A helical surface that mixes acidic and basic side chains with leucines and tryptophans poses a double problem: a binder has to cover the greasy patches without burying the nearby charges unpaired. The site studied here, on a DUF3106 domain-containing protein from Craterilacuibacter, was such a surface.

Target sequence: MTRRLLLCICLYALQASAGTPASPDWNELAEHERQLLAPLARDWNRYSAPKKQDMLALVPDGVTLPPAKRARLQSKLKRWAELTPAQRQLARQNWRKLQAMSPAQQQYWRQQHTPGSLAPR

The binder was a 123-residue nanobody, which began as: QVQLQESGGGLVQAGGSLRLSCAASERLLRLEVVGWFRQAPGREREFLAQINRDGSSTYYAESVKDRTTISRDNAKNTVYLEMNNLNADDTGIYFCAADFLDTGLLDEDSMYWGQGTQVTVSS

Folding the sequences together gives this model.
């Protein structure tokens, strides 16, 4: 290996490391990541590092989906992004609350609440 | 790509118990919700139970909650369904399903589905 090849490899590796922080901003994502995760663009920079990593982990799976399934994934991402953290927590609390109710109370509660009001499709 | 594989089905005597396993790729740790459905012959697929990522929240369909337990072992990338006191109405294909999003109960639009495992309850 020539010294020139080694220097090119080092510079390339350093550039890749510098461009991939633990909590990347939207503009630091690769183009294919931005394309799949487009519904999250507006709010991306406010997400926690763990949440960004969870969403980025979708990308390998998302890019291999058939087009119809990929569109449904992106619609779910959009609906999720439109919920506030409090609304997401409320959705989680509601199914815990349902578990604590009697059968009659559960049936009544389900009739008064639709999944679309808390977790739109 | 996340893949779900059910196991533990087969022939079970009435009054007996089943324990189904849903094994997933290492990406199971990133799924917000994993759950179970079943489909009896000639009927629509019905929700049974779901569990969140850290196991702190579970939800069960009314029809099975008194004899059903869902649990999760993240080290083994596996979600379990245990059901006791089986009867003929429990015969069907049991499916594991999952989603990356914490938006409520799993439904037919859940992102990941297993192939299903047959459970047959005999008298």
């Amino acid at each position: 290996m020539t010294r020139r090849l080694l220097l090119c490899i080092c510079l390339y590796a350093l550039q890749a490391s510098a461009g991939t922080p633990a909590s990347p901003d939207w503009n630091e994502l690769a183009e294919h990541e931005r394309q799949l995760l487009a519904p999250l663009a507006r709010d991306w920079n406010r997400y926690s590092a763990p949440k960004k990593q969870d969403m980025l982990a979708l990308v390998p799976d998302g890019v291999t989906l058939p087009p119809a399934k990929r569109a449904r994934l992106q619609s779910k991402l959009k609906r999720w992004a439109e919920l506030t953290p409090a609304q997401r927590q409320l959705a989680r609390q509601n199914w815990r609350k349902l578990q604590a109710m009697s059968p009659a109370q559960q049936q009544y509660w389900r009739q008064q609440h639709t999944p679309g009001s808390l977790a739109p499709r | 790509q996340v893949q779900l594989q059910e196991s533990g089905g087969g022939l079970v005597q009435a009054g007996g118990s089943l324990r189904l396993s849903c094994a997933a790729s290492e990406r199971l740790l990133r799924l917000e919700v994993v759950g179970w459905f079943r489909q009896a012959p000639g009927r629509e697929r019905e929700f049974l139970a779901q569990i969140n990522r850290d196991g702190s929240s579970t939800y069960y369909a009314e029809s099975v909650k008194d004899r059903t337990t869902i649990s999760r072992d993240n080290a083994k990338n596996t979600v379990y369904l245990e059901m006791n006191n089986l009867n003929a109405d429990d015969t069907g294909i049991y499916f594991c399903a999952a989603d990356f999003l914490d938006t409520g109960l799993l439904d037919e639009d859940s992102m990941y589905w297993g192939q299903g495992t047959q459970v047959t309850v005999s008298s």

All structures and binding outcomes were computed, not measured. Numbering ran sequentially along each chain rather than by an antibody scheme. Each variant was made from the baseline, the best design up to that point, and every change was to the binder.

The first variant changed aspartate 99 to isoleucine in CDR3, where Asp99 had formed a salt bridge with target Lys76. Binding was predicted to be looser than the baseline's. No reliable pose emerged, but isoleucine cannot pair with a charge, so the lost bridge was a plausible cause.

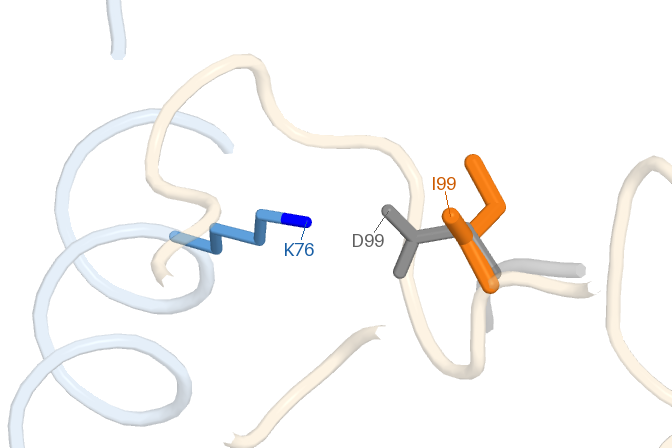
Aspartate 99 to isoleucine near target Lys76, overlaid on the baseline pose, with the old side chain gray, the new one orange and target residues blue. These views use one predicted model apiece and draw its polar contacts as dashes; the text counts only contacts that most of the models share.

Aspartate 99 to tryptophan put a large aromatic ring in place of the same partner of target Lys76. This binder was computed to bind more weakly than the baseline. Its placement was also uncertain. Two differently shaped hydrophobes had now fallen short, suggesting that the small acid mattered.

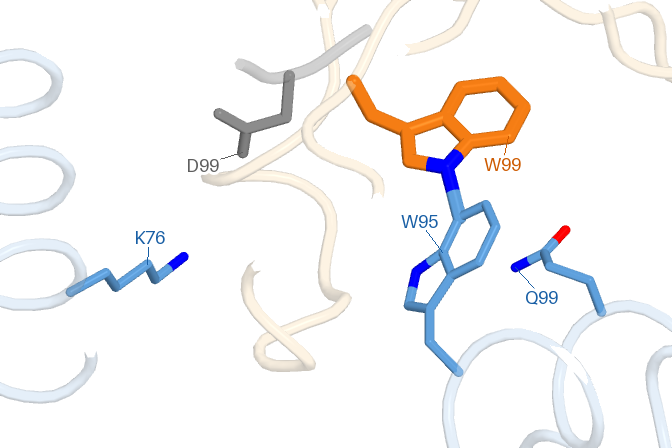
Aspartate 99 to tryptophan, with target Lys76, Trp95 and Gln99.

Next came threonine 58 to alanine and tyrosine 59 to valine in CDR2, with aspartate 109 to tyrosine in CDR3. Thr58 had grazed target Trp95 and Gln99, Tyr59 had rested against target Trp95 and Leu98, and Asp109 had made a backbone hydrogen bond to target Lys76. The binder bearing these changes was expected to stick less well than the baseline. Without a dependable structure, the loss could not be traced to any one change.

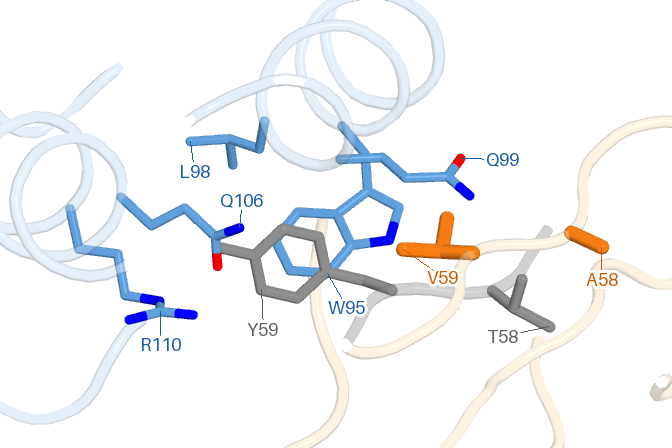
Tyrosine 59 to valine and threonine 58 to alanine, with target Trp95, Leu98 and Gln99.

Serine 56 to glycine altered a CDR2 residue that had no lasting contact with the target. The model suggested that recognition was essentially unaffected, and the baseline was retained. Gly56 made no steady contact either. The pose shifted and binder Arg27, Tyr59 and Glu62 gave up contacts, apparently at little net cost.

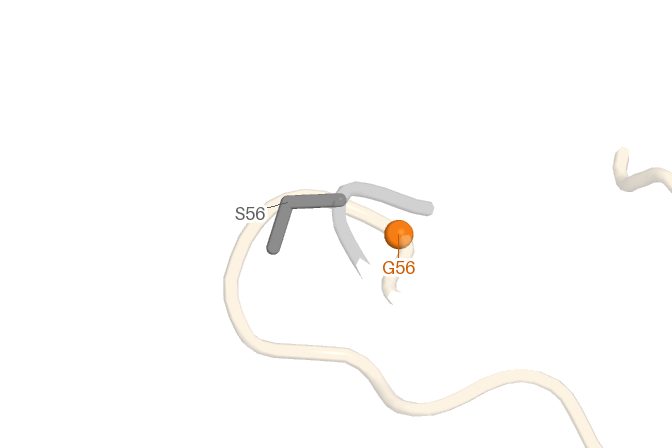
Serine 56 to glycine, with no target residue near enough to draw.

Serine 57 to lysine in CDR2 was combined with aspartate 107 to leucine and aspartate 109 to glutamate in CDR3. Ser57 had lain against target Trp95, Asp107 had lacked a regular partner, and Asp109 had its backbone bond to target Lys76. In the prediction, the set appeared detrimental to binding. No trustworthy pose was available to explain why.

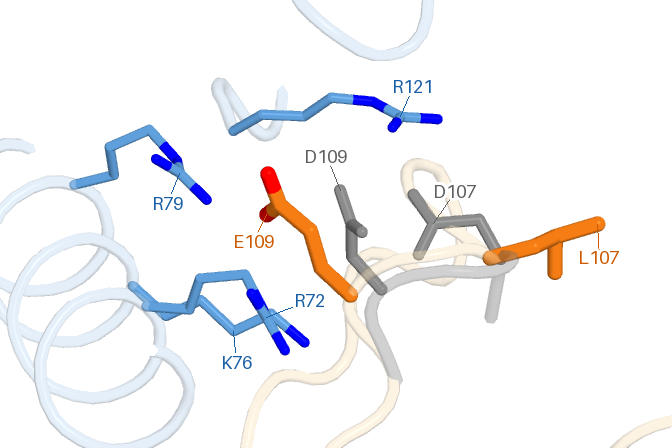
Aspartate 109 to glutamate and aspartate 107 to leucine, overlaid on the baseline pose, with target Arg72, Lys76 and Arg79.

Another variant changed arginine 53 to isoleucine in CDR2, plus aspartate 99 to serine and leucine 101 to asparagine in CDR3. Arg53 and Asp99 had formed salt bridges with target Asp54 and Lys76 respectively, while Leu101 had leaned on target Lys76 and Trp80. By the model's estimate, this variant probably bound less strongly. Its pose was unresolved, and either lost charge or the lost hydrophobic surface could have contributed.

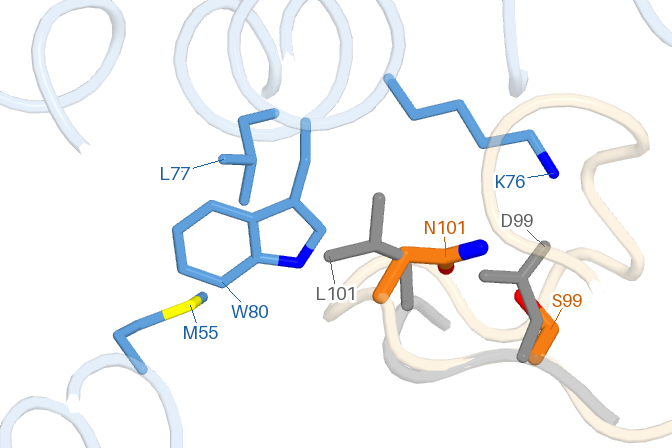
Leucine 101 to asparagine and aspartate 99 to serine, overlaid on the baseline pose, with target Met55, Lys76, Leu77 and Trp80.

Asparagine 52 to methionine was paired with leucine 101 to glutamine. Asn52, in CDR2, had touched target Trp95, and Leu101 had met target Lys76 and Trp80. Predicted binding was looser than the baseline's, with no clear pose. Both polar replacements of Leu101 had fared poorly, hinting at a need for a nonpolar side chain, though neither was tested alone.

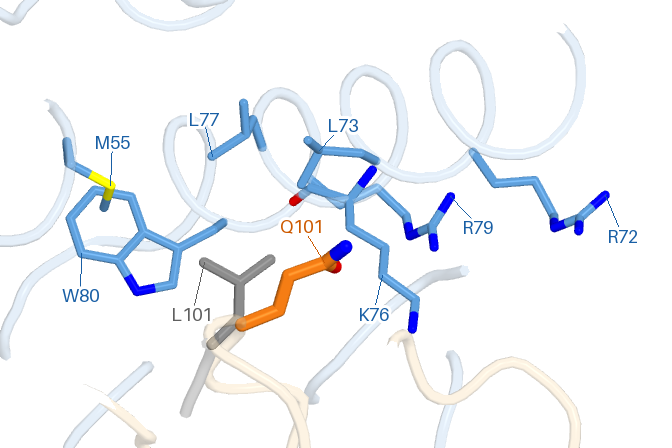
Leucine 101 to glutamine, overlaid on the baseline pose, with target residues including Lys76, Leu77 and Trp80.

Glutamine 50 to valine in CDR2 came with glycine 104 to phenylalanine and aspartate 107 to tryptophan in CDR3. Only Gln50 had made steady contact, against target Trp95. On evaluation, this binder was predicted to bind more weakly than the baseline. It could not be placed confidently, so disruption of CDR3 by the bulky rings remained a guess.

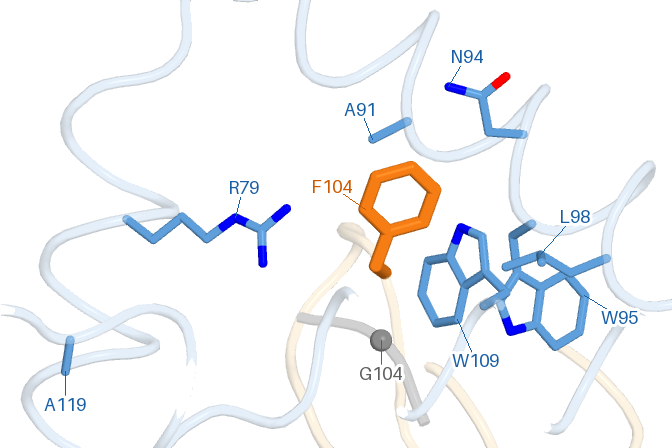
Glycine 104 to phenylalanine, with target residues including Ala91, Asn94 and Trp95.

Glutamate 32 to glutamine in CDR1 was tried with serine 110 to valine in CDR3. Glu32 had formed a salt bridge with target Lys51 while sitting near the like charge of target Asp54, and Ser110 had brushed target Lys76. The binder bearing both was predicted to stick far better, and it became the baseline. Gln32 hydrogen-bonded to target Asp54, while Val110 had no steady partner. Turning a repulsion into a hydrogen bond was the likeliest benefit, although the changes were not separated. The pose also shifted, bringing binder Thr103 and Leu106 onto target Trp95, while binder Gln1 and Val2 lost their bonds to target Asp61 and binder Arg30 lost its bridge to target Asp54.

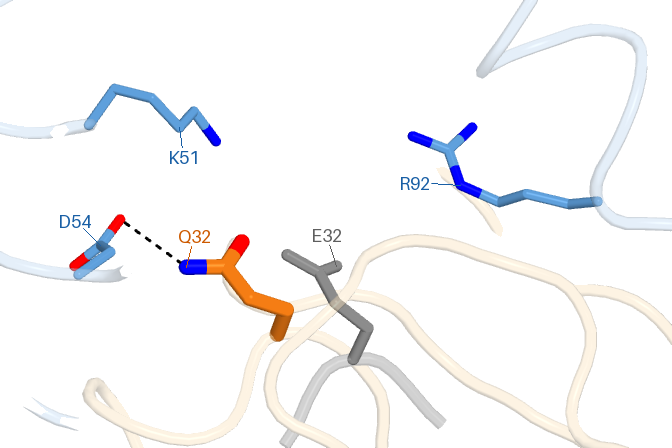
Glutamate 32 to glutamine, with target Lys51, Asp54 and Arg92.

Three CDR2 changes followed: asparagine 52 to leucine, arginine 53 to tyrosine and tyrosine 59 to arginine. In this baseline Asn52 had no stable contact, Arg53 bridged to target Asp54, and Tyr59 lay against target Gln93. The model suggested that the changes greatly hindered recognition. Tyr53 found no steady partner, Leu52 and Arg59 only skimmed target Arg92, and the shifted binder lost the Gln32 hydrogen bond. Leaving target Asp54 without either partner may have explained much of the drop.

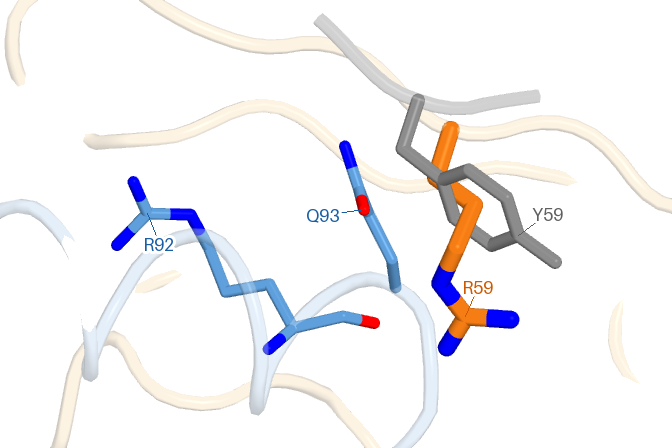
Tyrosine 59 to arginine, with target Arg92 and Gln93.

The next variant spanned all three CDRs, with arginine 30 to methionine, tyrosine 59 to valine and methionine 111 to phenylalanine. Arg30 had hydrogen-bonded to the backbone of target Ala57, Tyr59 had touched target Gln93, and Met111 had contacted target Leu58 and Asp61. The combination appeared beneficial to modelled binding and was carried forward. In a shifted pose, Met30 met target Asp61, Val59 and framework Phe47 met target Trp95, and Phe111 settled among target Leu65, Lys69, Arg72, Leu73 and Lys76. Leucines and the hydrocarbon stems of basic residues plausibly suited the ring, but no change was isolated. Val59 had also appeared in an earlier losing variant.

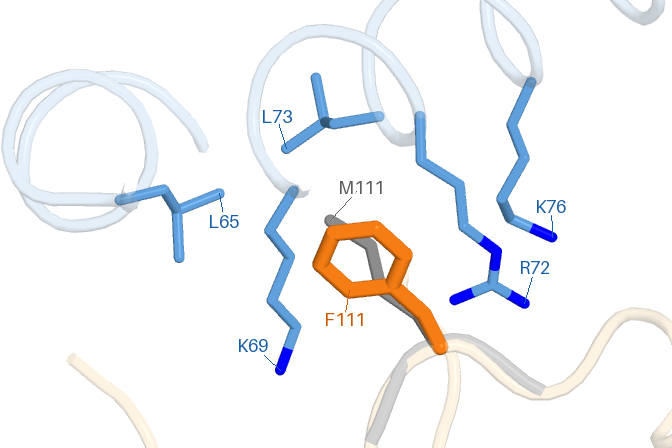
Methionine 111 to phenylalanine, with target Leu65, Lys69, Arg72, Leu73 and Lys76.

Leucine 106 to valine shortened a CDR3 side chain that had rested on target Trp95. According to the model, this variant probably bound more strongly, and it became the baseline. Val106 kept the tryptophan contact, and binder Val59 gained one with target Arg96. The smaller hydrophobe may have let the neighboring surfaces fit more closely.

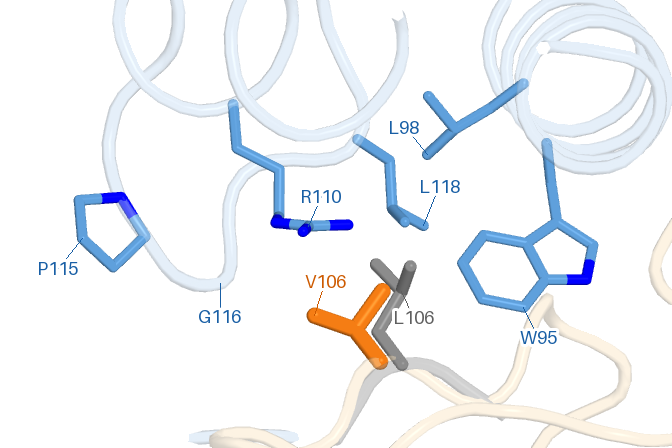
Leucine 106 to valine, with target residues including Trp95, Leu98 and Leu118.

Threonine 58 to arginine in CDR2 was joined by aspartate 102 to threonine and leucine 105 to phenylalanine in CDR3. Thr58 and Asp102 had made backbone hydrogen bonds to target Arg96 and Arg92 respectively, and Leu105 had just reached target Trp95. Computed binding was far looser than the baseline's. Arg58 had no steady contact, Thr102 lay on target Trp95, and Phe105 lay on target Arg110. The binder had shifted, breaking hydrogen bonds from its Gln32 and Glu62 to target Asp54 and Gln99, so the losses probably extended beyond the changed positions.

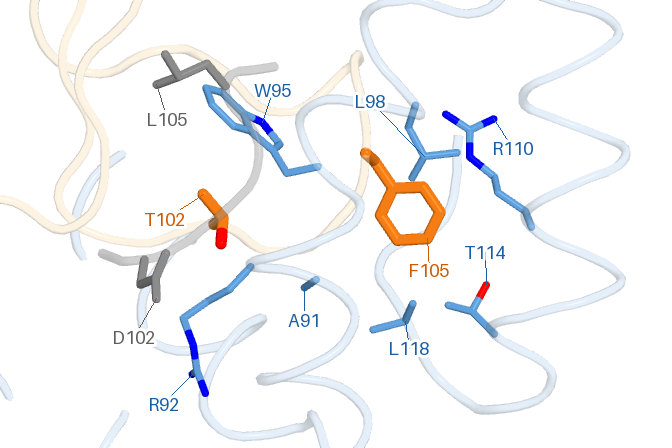
Aspartate 102 to threonine and leucine 105 to phenylalanine, with target residues including Arg92, Trp95 and Arg110.

Aspartate 99 to glutamate was then paired with leucine 105 to phenylalanine. Asp99 had bridged to target Lys76, and Leu105 had lightly touched target Trp95. This binder was predicted to bind much more weakly than the baseline. It adopted a different pose, with Glu99 against target Trp95 and Phe105 among target Leu90, Ala91, Trp109, His113 and Thr114. Keeping the charge had not preserved the bridge, but Phe105 was common to two large losses, so either change could have been responsible.

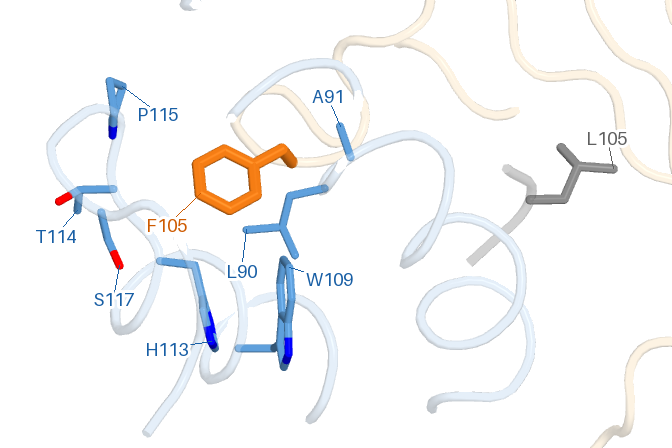
Leucine 105 to phenylalanine, with target residues including Leu90, Trp109 and His113.

Arginine 27 to serine, serine 57 to leucine and phenylalanine 100 to leucine altered one residue in each CDR. Arg27 had bonded to the backbone of target Ala57 and touched target Pro60, Ser57 had hydrogen-bonded to target Arg96, and Phe100 had nestled among target Leu58, Leu73, Lys76 and Leu77. The resulting binder was expected to stick far less well than the baseline. In its shifted pose, Ser27 lost contact, Leu57 lay against target Arg92 and Gln93, and Leu100 scarcely reached target Leu58. Lost hydrogen bonds and a poorly covered hydrophobic patch may both have contributed.

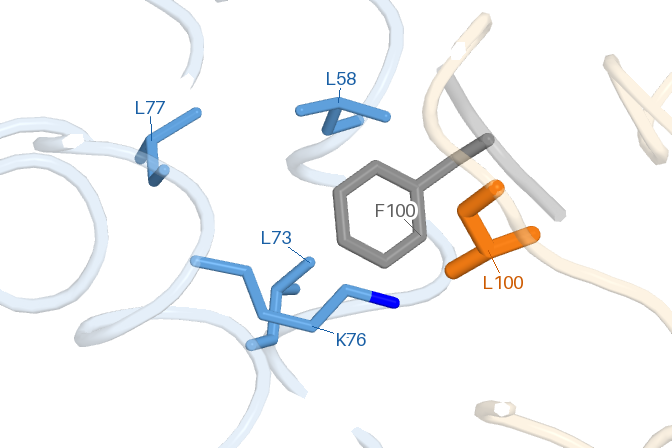
Phenylalanine 100 to leucine, with target Leu58, Leu73, Lys76 and Leu77.

The best design overall carried arginine 30 to methionine, glutamate 32 to glutamine, tyrosine 59 to valine, leucine 106 to valine, serine 110 to valine and methionine 111 to phenylalanine. Its interface was confidently modelled, and its predicted binding was far better than the starting design's.

Final sequence: QVQLQESGGGLVQAGGSLRLSCAASERLLMLQVVGWFRQAPGREREFLAQINRDGSSTVYAESVKDRTTISRDNAKNTVYLEMNNLNADDTGIYFCAADFLDTGLVDEDVFYWGQGTQVTVSS

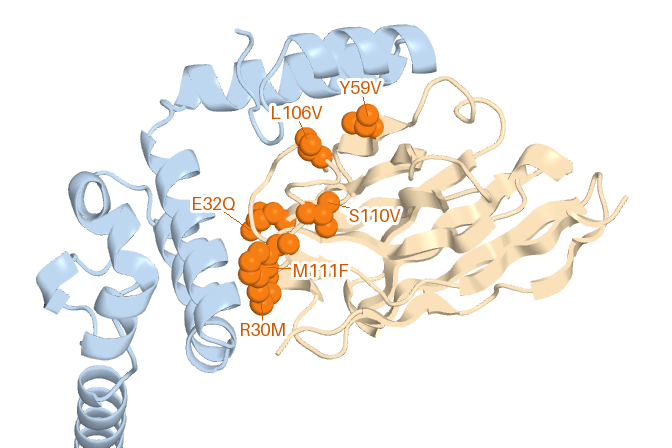
The final complex, with the target pale blue, the binder pale orange and the changed side chains as orange spheres.

Taken together, the predictions favored a binder that matched the target's charges locally: a neutral hydrogen-bonding residue at 32 and arginine at 53 facing target Asp54, and aspartate at 99 facing target Lys76. They favored aromatic rings at binder positions 100 and 111 over the leucine-rich surface around target Leu73, leucine at 101 against target Trp80, and a compact hydrophobe at 106 on target Trp95. Hydrogen bonds from binder Arg27, Ser57 and Thr58 accompanied these contacts. Only the preferences at 99 and 106 rested on single changes, and the rest were inferred from combinations. The choices to avoid, by these predictions, were a hydrophobe at 99 and, less certainly, an acid at 32, a polar residue at 101, phenylalanine at 105, and the removal of Arg53 or Phe100.